Side-chain swaps in a minibinder against dUTP diphosphatase

The target is dUTP diphosphatase, and the starting design is a 64-residue minibinder. All structures and outcomes here are computed, and none has been tested by experiment.

Target sequence: MADEAIYVHLLGSWAIMPQQQGFSNLYVLFSPENFVIPPRGVLLVSLQLSMDIPQGYLGRLFSLSDMNVRGVFVGAQDIQPSTWWEMSVVLFNHSDEFFYGFRGQPVACLLLERVIYPCLHRASLV

Starting binder sequence: SESEEEKEMRELGKPIEKEYRKAMKDGDPETAVELIKQLMSPHSNNLVVIYHANLGKFRAAKLN

Predicted starting complex, target first:
Amino acid sequence: MADEAIYVHLLGSWAIMPQQQGFSNLYVLFSPENFVIPPRGVLLVSLQLSMDIPQGYLGRLFSLSDMNVRGVFVGAQDIQPSTWWEMSVVLFNHSDEFFYGFRGQPVACLLLERVIYPCLHRASLV
Amino acid sequence: SESEEEKEMRELGKPIEKEYRKAMKDGDPETAVELIKQLMSPHSNNLVVIYHANLGKFRAAKLN
């Protein structure tokens, strides 16, 4: 059983390597640049990187609780294996205040999950 | 507490907040987007989207 890995491709000089939380399946993602989200606005933050998820896994993005209490939430996003394009994080500002962020600020958490692909079968009529 | 970097961003944005709120109140999301672009890096690849509730529309702008 060889160790599985996520291969990260930094696509620009400003990109910031994701940080694994201990030895868990959680990875913090960072904004490569300063940003602002207007009240009730949405921002698509380019991470300037791609992540190659091992086969048999799904990556899911989750909000950070310290941003949640300020009204900022991550949109539902997933990452499939063998994806080569740049990752982004969708941030919703549900508050009436501007949200100011900076380069290196955590903006999302990636969760890796083992997934199965069961076939569909029509149940017997009774 | 707020970081020094976050504080610097807030100070840069404070003068623009009134103009932004006025543009949105006046139904001028194009001006609102241009104001947000002033706060971003000229090399930013970020996309801002403003939902205009009265028209039920989004206004999207690439920030460079």

The binder's first helix lies across target F98, Y100 and F102, with salt bridges from binder E6 to target R70 and from binder R21 to target E97. Its second helix meets target V36 and P38, and the following loop reaches target E33. Its first strand pairs with a target strand through backbone hydrogen bonds to target V42 and L44.

Each variant is made from the current lead, meaning the best design so far, and is compared with it. Swaps are always in the binder, and target residues are labelled as such.

The first variant is R10H+I36A. R10, in the first helix, rests on target Y100 near the positive target R70, while I36, in the second helix, covers target V36 and P38. Calculations indicate that the pair strongly disfavors complex formation. H10 keeps the tyrosine contact, but A36 only grazes target P38. Lost hydrophobic packing may outweigh any relief of charge repulsion, though the two swaps cannot be separated.

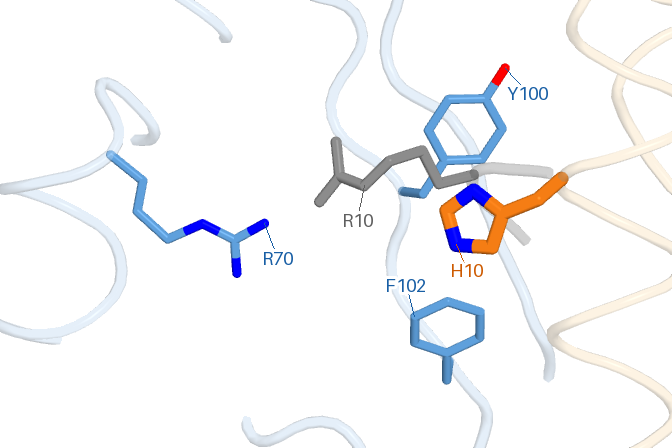
R10H beside target R70, Y100 and F102, with the old side chain in gray, the new one in orange and target residues in blue. Each close-up shows one of several predicted models, with close polar atoms joined by dashes; the text counts only contacts that most of the models share.

V48D changes a valine in the first strand that sits against target P38 and L43. When it enters the current lead, predicted binding is weakened. D48 makes no lasting contact, and I36 loses target P38. This nonpolar patch probably offers a carboxylate nothing in return for the water it must shed.

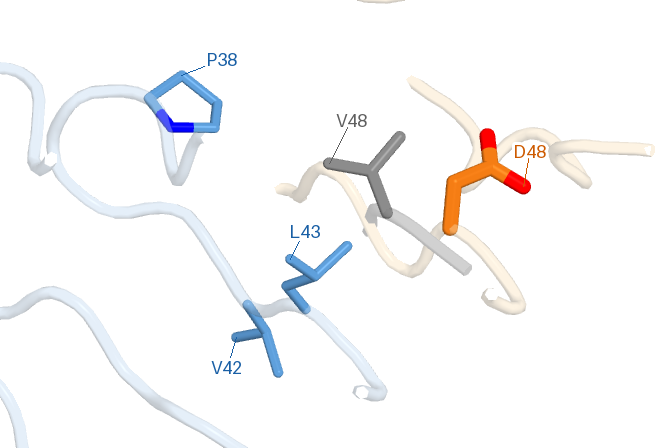
V48D with target P38, V42 and L43.

R10L+R21M replaces two arginines of the first helix. R10 leans on target Y100, and R21 touches target F98, bonds to the backbone of target D96 and pairs with target E97. The resulting binder is predicted to grip less firmly. L10 reaches target Y100 and F102, while M21 keeps only target F98. The extra nonpolar contact may not repay the loss of R21's polar links.

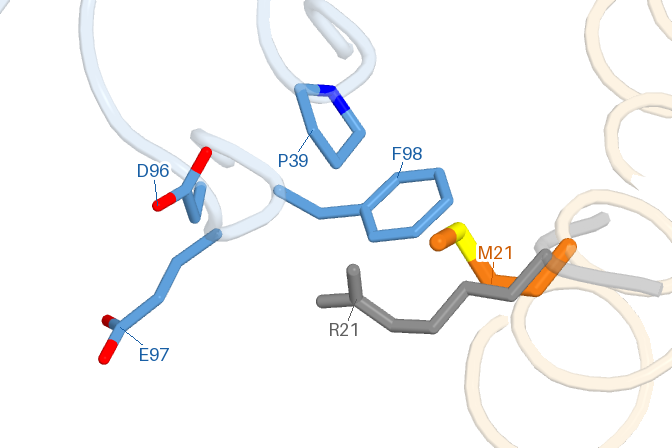
R21M with target D96, E97 and F98.

K14R+V48I makes two conservative swaps. K14, in the first helix, just brushes target Y100, and V48 lies against target P38 and L43. Their computed effect is to leave binding about where it was, so neither is kept. Both new residues repeat the old contacts, which suggests that position 48 has room for a slightly larger branched hydrophobic side chain.

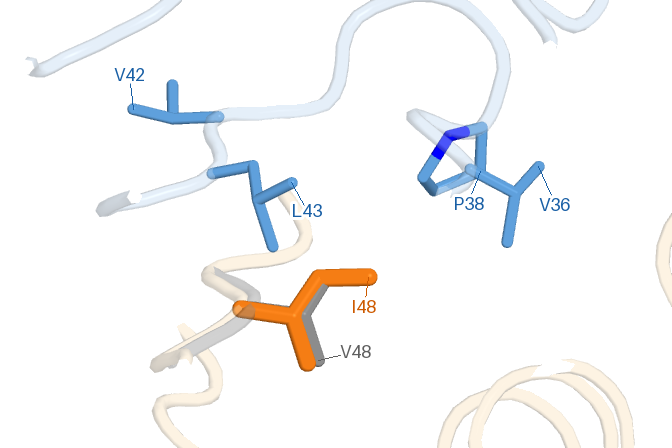
V48I with target V36, P38, V42 and L43.

In I36L+N45K, the old isoleucine covers target V36 and P38, and the old loop asparagine hardly reaches target E33 and S46. Calculations indicate that the pair favors complex formation, and it becomes the current lead. L36 retains only target P38. K45 makes a backbone hydrogen bond to target E33 and lies along target Q48, and neighboring N46 also settles against target E33. A better seated loop is a plausible cause, but neither swap is tested alone.

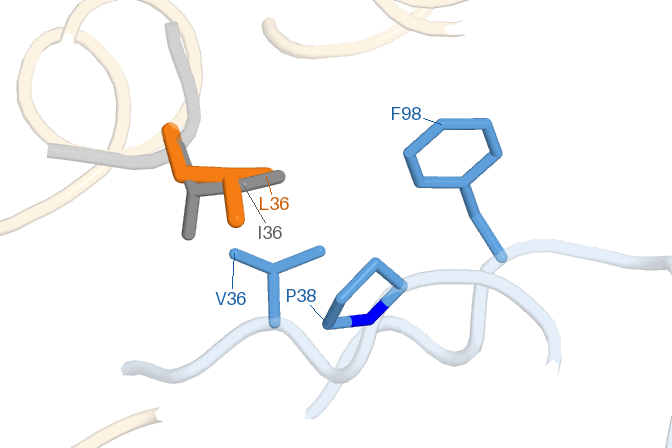
I36L with target V36, P38 and F98.

E6Q+N46S alters both the first helix and the loop. E6 pairs with target R70 and touches target F102, while N46 rests on target E33 and bonds to the backbone of target S46. With these swaps in the current lead, modelled binding weakens. Q6 trades the salt bridge for a hydrogen bond to the backbone of target Y100. The new serine bonds to target E33 and touches target L43, and K45 loses target Q48. Either the missing charge pair or the rearranged loop could be responsible.

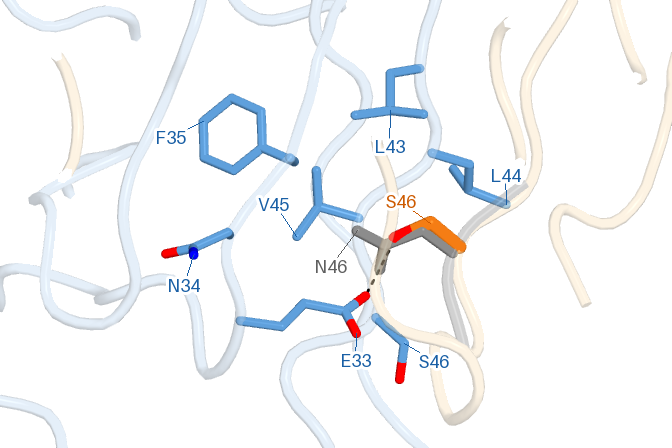
N46S with target E33, L43 and S46.

L36I+V48R restores isoleucine where L36 meets target P38, and puts arginine where V48 meets target P38 and L43. This binder is expected to hold the target far less firmly. I36 touches target V36 and F98, but R48 finds no stable partner, and L47 loses its packing and backbone pairing with target L44. Since earlier leads carried I36, the likelier culprit is a long, charged side chain disrupting the strand at a nonpolar site.

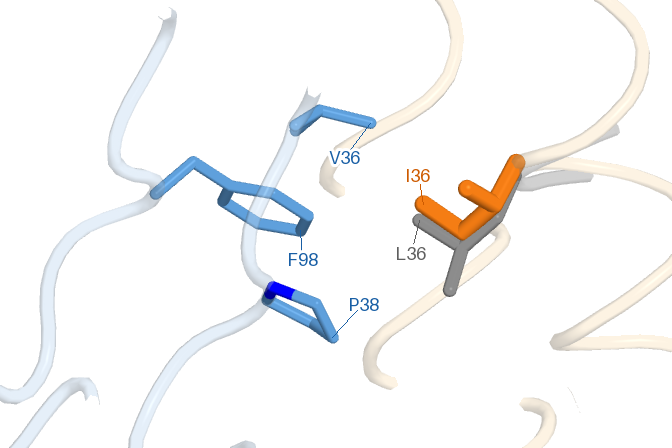
L36I with target V36, P38 and F98.

E17P+L47F changes E17, which touches target F98 and hydrogen bonds to target Y100 from the first helix, and L47, which pairs with target L44. The pair sharply reduces predicted binding. No reliable bound arrangement emerges, so there are no new contacts to read. Proline lacks the backbone NH that a helix needs, and phenylalanine might crowd the strand, but both explanations are conjecture.

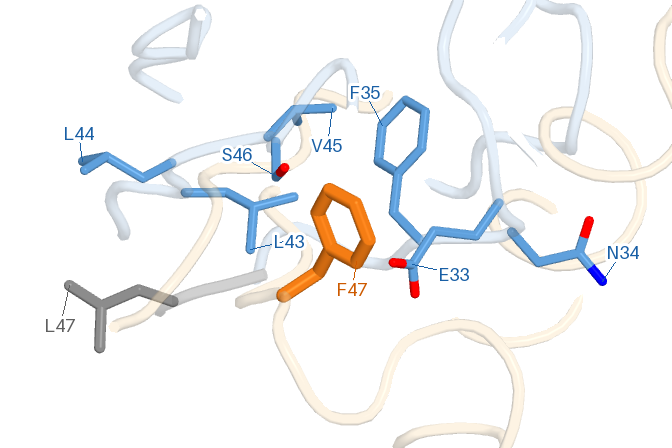
L47F, with the variant laid onto the earlier design's pose, near target L43, L44 and V45.

L47I+F58Y changes both binder strands. L47 lies against target L44 and shares backbone hydrogen bonding with it, while F58, in the second strand, has no regular target contact. Calculations favor complex formation with this pair, which is carried forward in the current lead. I47 keeps the backbone pairing but loses the side-chain packing, and Y58 just reaches target R40. The contacts do not explain the gain, though isoleucine's preference for strands might contribute.

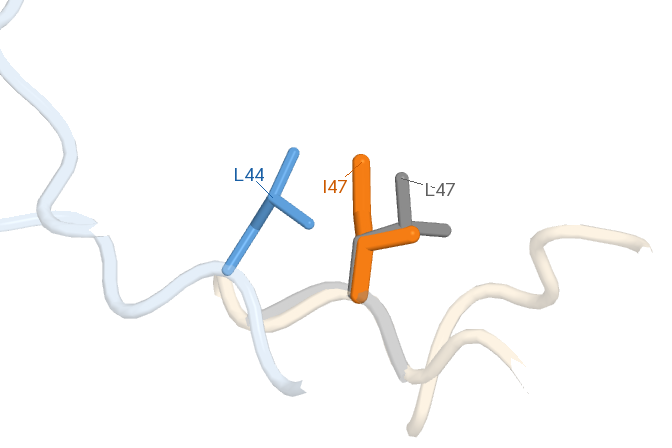
L47I beside target L44.

E6Q now comes alone, replacing the glutamate that pairs with target R70 and touches target F102. Introduced into the current lead, it weakens predicted binding. Q6 stays on target F102 and hydrogen bonds to target Q105 and the backbone of target Y100. Glutamine is nearly the same shape as glutamate, so the negative charge appears to be worth more than these neutral bonds.

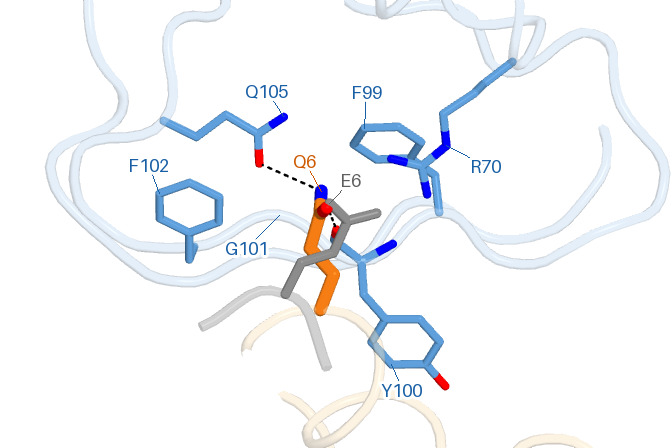
E6Q with target R70, Y100, F102 and Q105.

L39F+N46F brings in two aromatic rings. L39, in the second helix, touches target V36, and N46 contacts target E33 and the backbone of target S46. The modelled grip is much looser than the current lead's. F39 adds target Y100, and F46 spreads over target E33, F35, L43 and V45. However, the hydrogen bond from position 46 is gone, and K45 loses target E33 and Q48. The added bulk may unseat the loop's polar contacts.

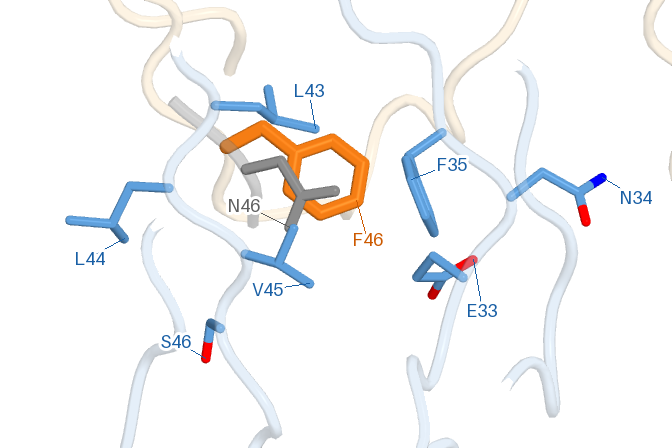
N46F with target E33, F35, L43, V45 and S46.

E6R+V49L reverses the charge that faces target R70 and enlarges V49, which touches target V42 and pairs with its backbone. The computed effect is reduced binding. L49 preserves the valine's contacts. R6 reaches target Y100, F102 and Q105, but puts a positive charge beside target R70. Replacing attraction with repulsion is the likely cost, in keeping with E6Q.

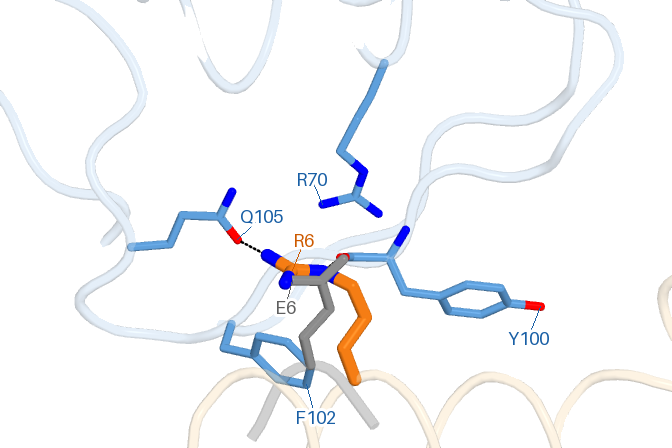
E6R with target R70, Y100, F102 and Q105.

S3T adds a methyl group near the binder's N-terminus, where S3 touches target F102. Calculations indicate that it disfavors complex formation. T3 has no persistent target contact. The branched side chain may sit less comfortably just ahead of the helix, although so small a change in contacts explains little.

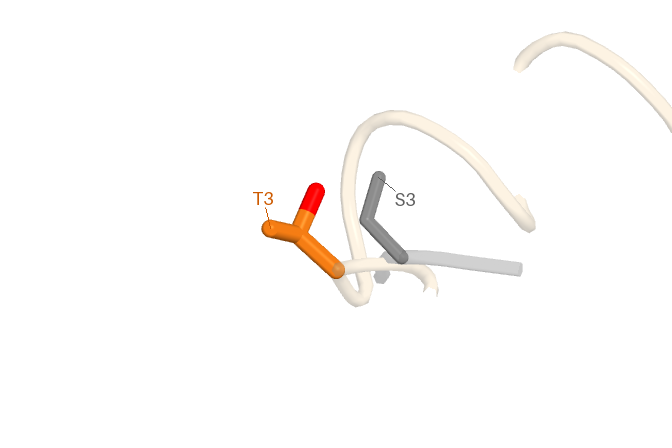
S3T, with the old binder laid onto the new pose and no target residue close enough to be drawn.

Y20V shrinks a first-helix tyrosine that spans target P38 and F98. With this swap in the current lead, binding is predicted to weaken. V20 reaches only target F98. M24 picks up target P38 and L36 picks up target V36, but these contacts apparently cannot replace a broad ring lying against both the proline and the phenylalanine.

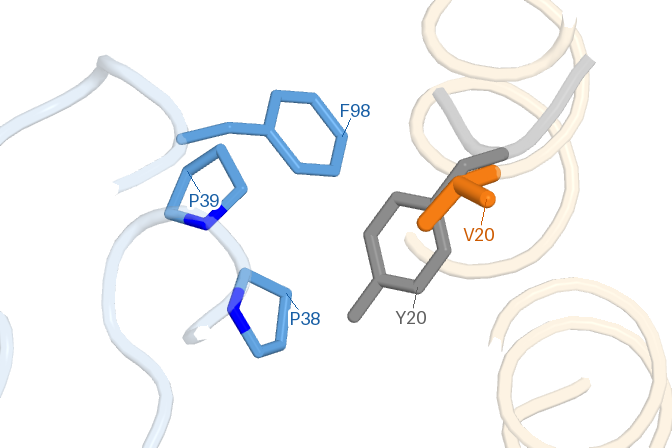
Y20V with target P38, P39 and F98.

E17L puts a nonpolar residue where the glutamate touches target F98 and hydrogen bonds to target Y100. It yields a binder with a far weaker predicted grip. L17 touches target P39 and F98 but cannot make the hydrogen bond. R21 also loses target F98, M40 loses target F35, and R10 comes close to target R70. The bond to the tyrosine probably helps position the whole helix, a role that E17P would also have removed.

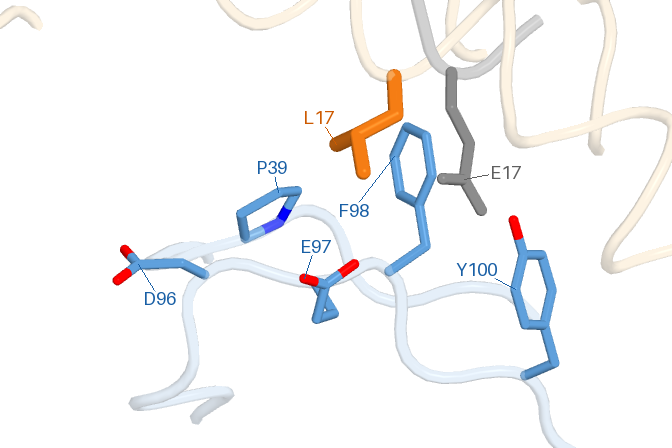
E17L with target P39, F98 and Y100.

K45R changes the loop lysine that lies along target Q48 and makes a backbone hydrogen bond to target E33. It boosts computed binding, and the variant becomes the current lead. R45 keeps both contacts and adds a salt bridge to target E86 and a hydrogen bond to the backbone of target L11. Arginine's longer reach and multiple hydrogen-bond donors probably let it engage partners that lysine misses.

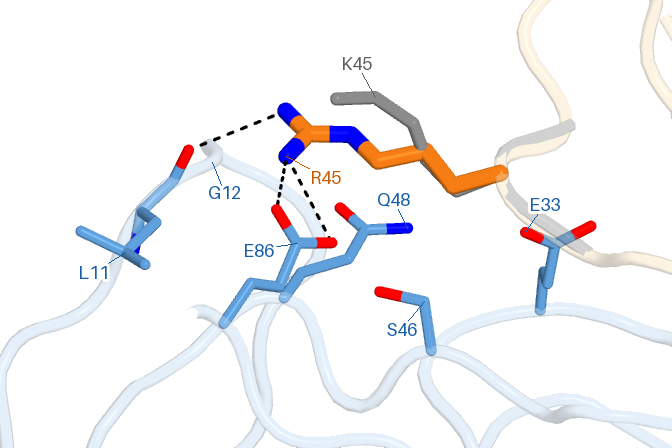
K45R with target L11, E33, Q48 and E86.

V48A+L63M trims the valine on target P38 and L43, and replaces a leucine near the C-terminus that only skims target L43. Calculations indicate that the pair strongly disfavors complex formation. A48 makes only glancing contact with target V42 and L43, and M63 makes none that lasts. V49 loses its packing against target V42, and R45 its bond to target L11. An underfilled site at position 48 fits the other swaps there, though L63M may contribute.

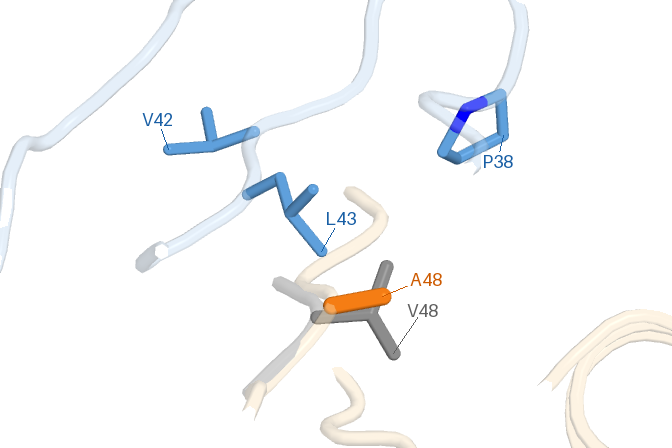
V48A with target P38, V42 and L43.

M9L changes a first-helix methionine that lies against target N34 and Y100. When it is introduced into the current lead, modelled binding is weakened. L9 keeps both contacts and adds target F102, while R10 comes near the positive target R70. The contacts give no clear explanation, though flexible, unbranched methionine may fit this space better.

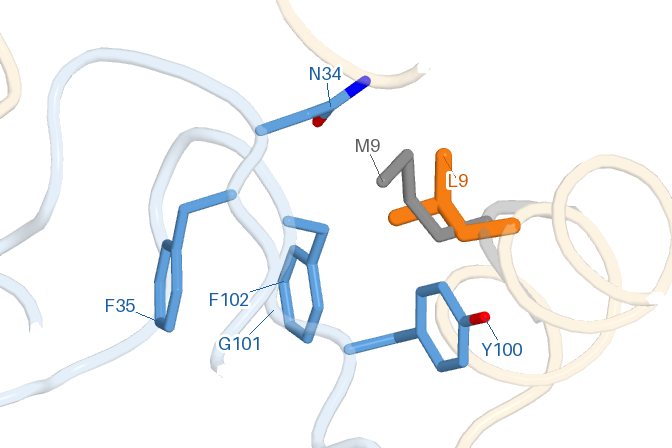
M9L with target N34, Y100 and F102.

E6K+M9N replaces both the partner of target R70 and the methionine on target N34 and Y100. This binder is predicted to grip much less firmly. K6 touches target F102 but has no salt bridge, N9 scarcely reaches target N34, and E5 loses target F102. The start of the helix appears to lose a charge pair and a nonpolar support together, and their shares cannot be separated.

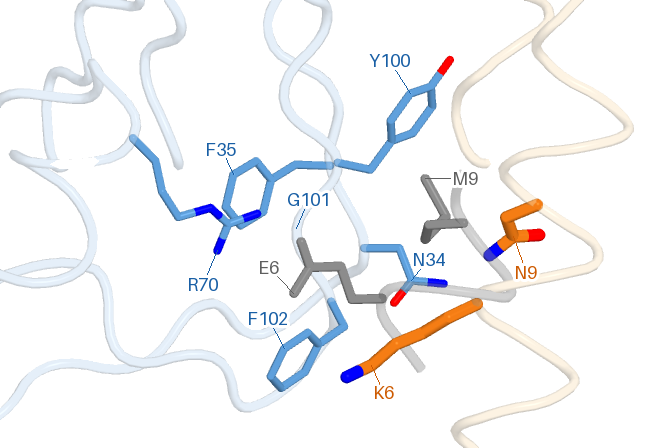
E6K+M9N with target N34, R70, Y100 and F102.

The best design overall is the lead made by K45R, which differs from the start by I36L+N45R+L47I+F58Y. Its predicted binding is far better than the starting design's, and its interface is modelled with confidence.

Final binder sequence: SESEEEKEMRELGKPIEKEYRKAMKDGDPETAVELLKQLMSPHSRNIVVIYHANLGKYRAAKLN

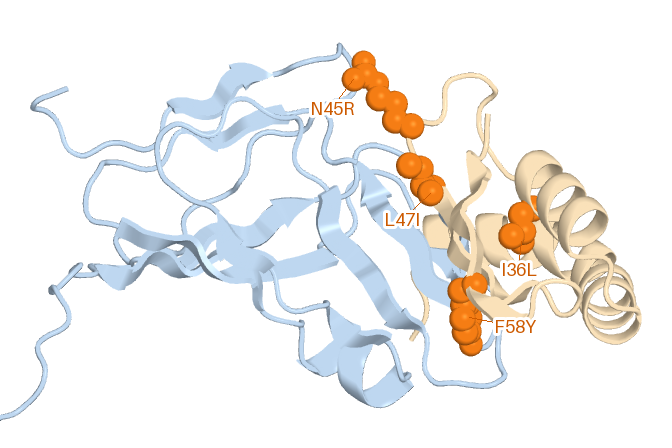
The whole final complex, with the target in pale blue, the binder in pale orange and the side chains that differ from the start as orange spheres.

Along the binder's first helix, the predictions favor a negative charge at position 6 for target R70, methionine at 9 for target N34 and Y100, and a hydrogen-bonding glutamate at 17 for target Y100. They also favor a broad aromatic ring at 20 across target P38 and F98, and serine over threonine at 3. Arginine at 21, which bonds to the backbone of target D96, seems worth keeping, though it was changed only in a pair.

In the loop, the predictions favor arginine at 45, reaching target E86 and L11, with asparagine beside it at 46. In the strand, they favor intact backbone pairing from positions 47 and 49 to target L44 and V42, and valine or isoleucine at 48 against target P38 and L43. L36, I47 and Y58 belong to the favored design, but each arrived with another swap, so their individual value is unknown.

The patterns to avoid, on these predictions, are a neutral or positive residue at 6, proline or leucine at 17, a charged or undersized residue at 48, and probably small side chains at 20 and 36. Extra nonpolar contact does not appear to compensate for losing a well-placed salt bridge or hydrogen bond on this target.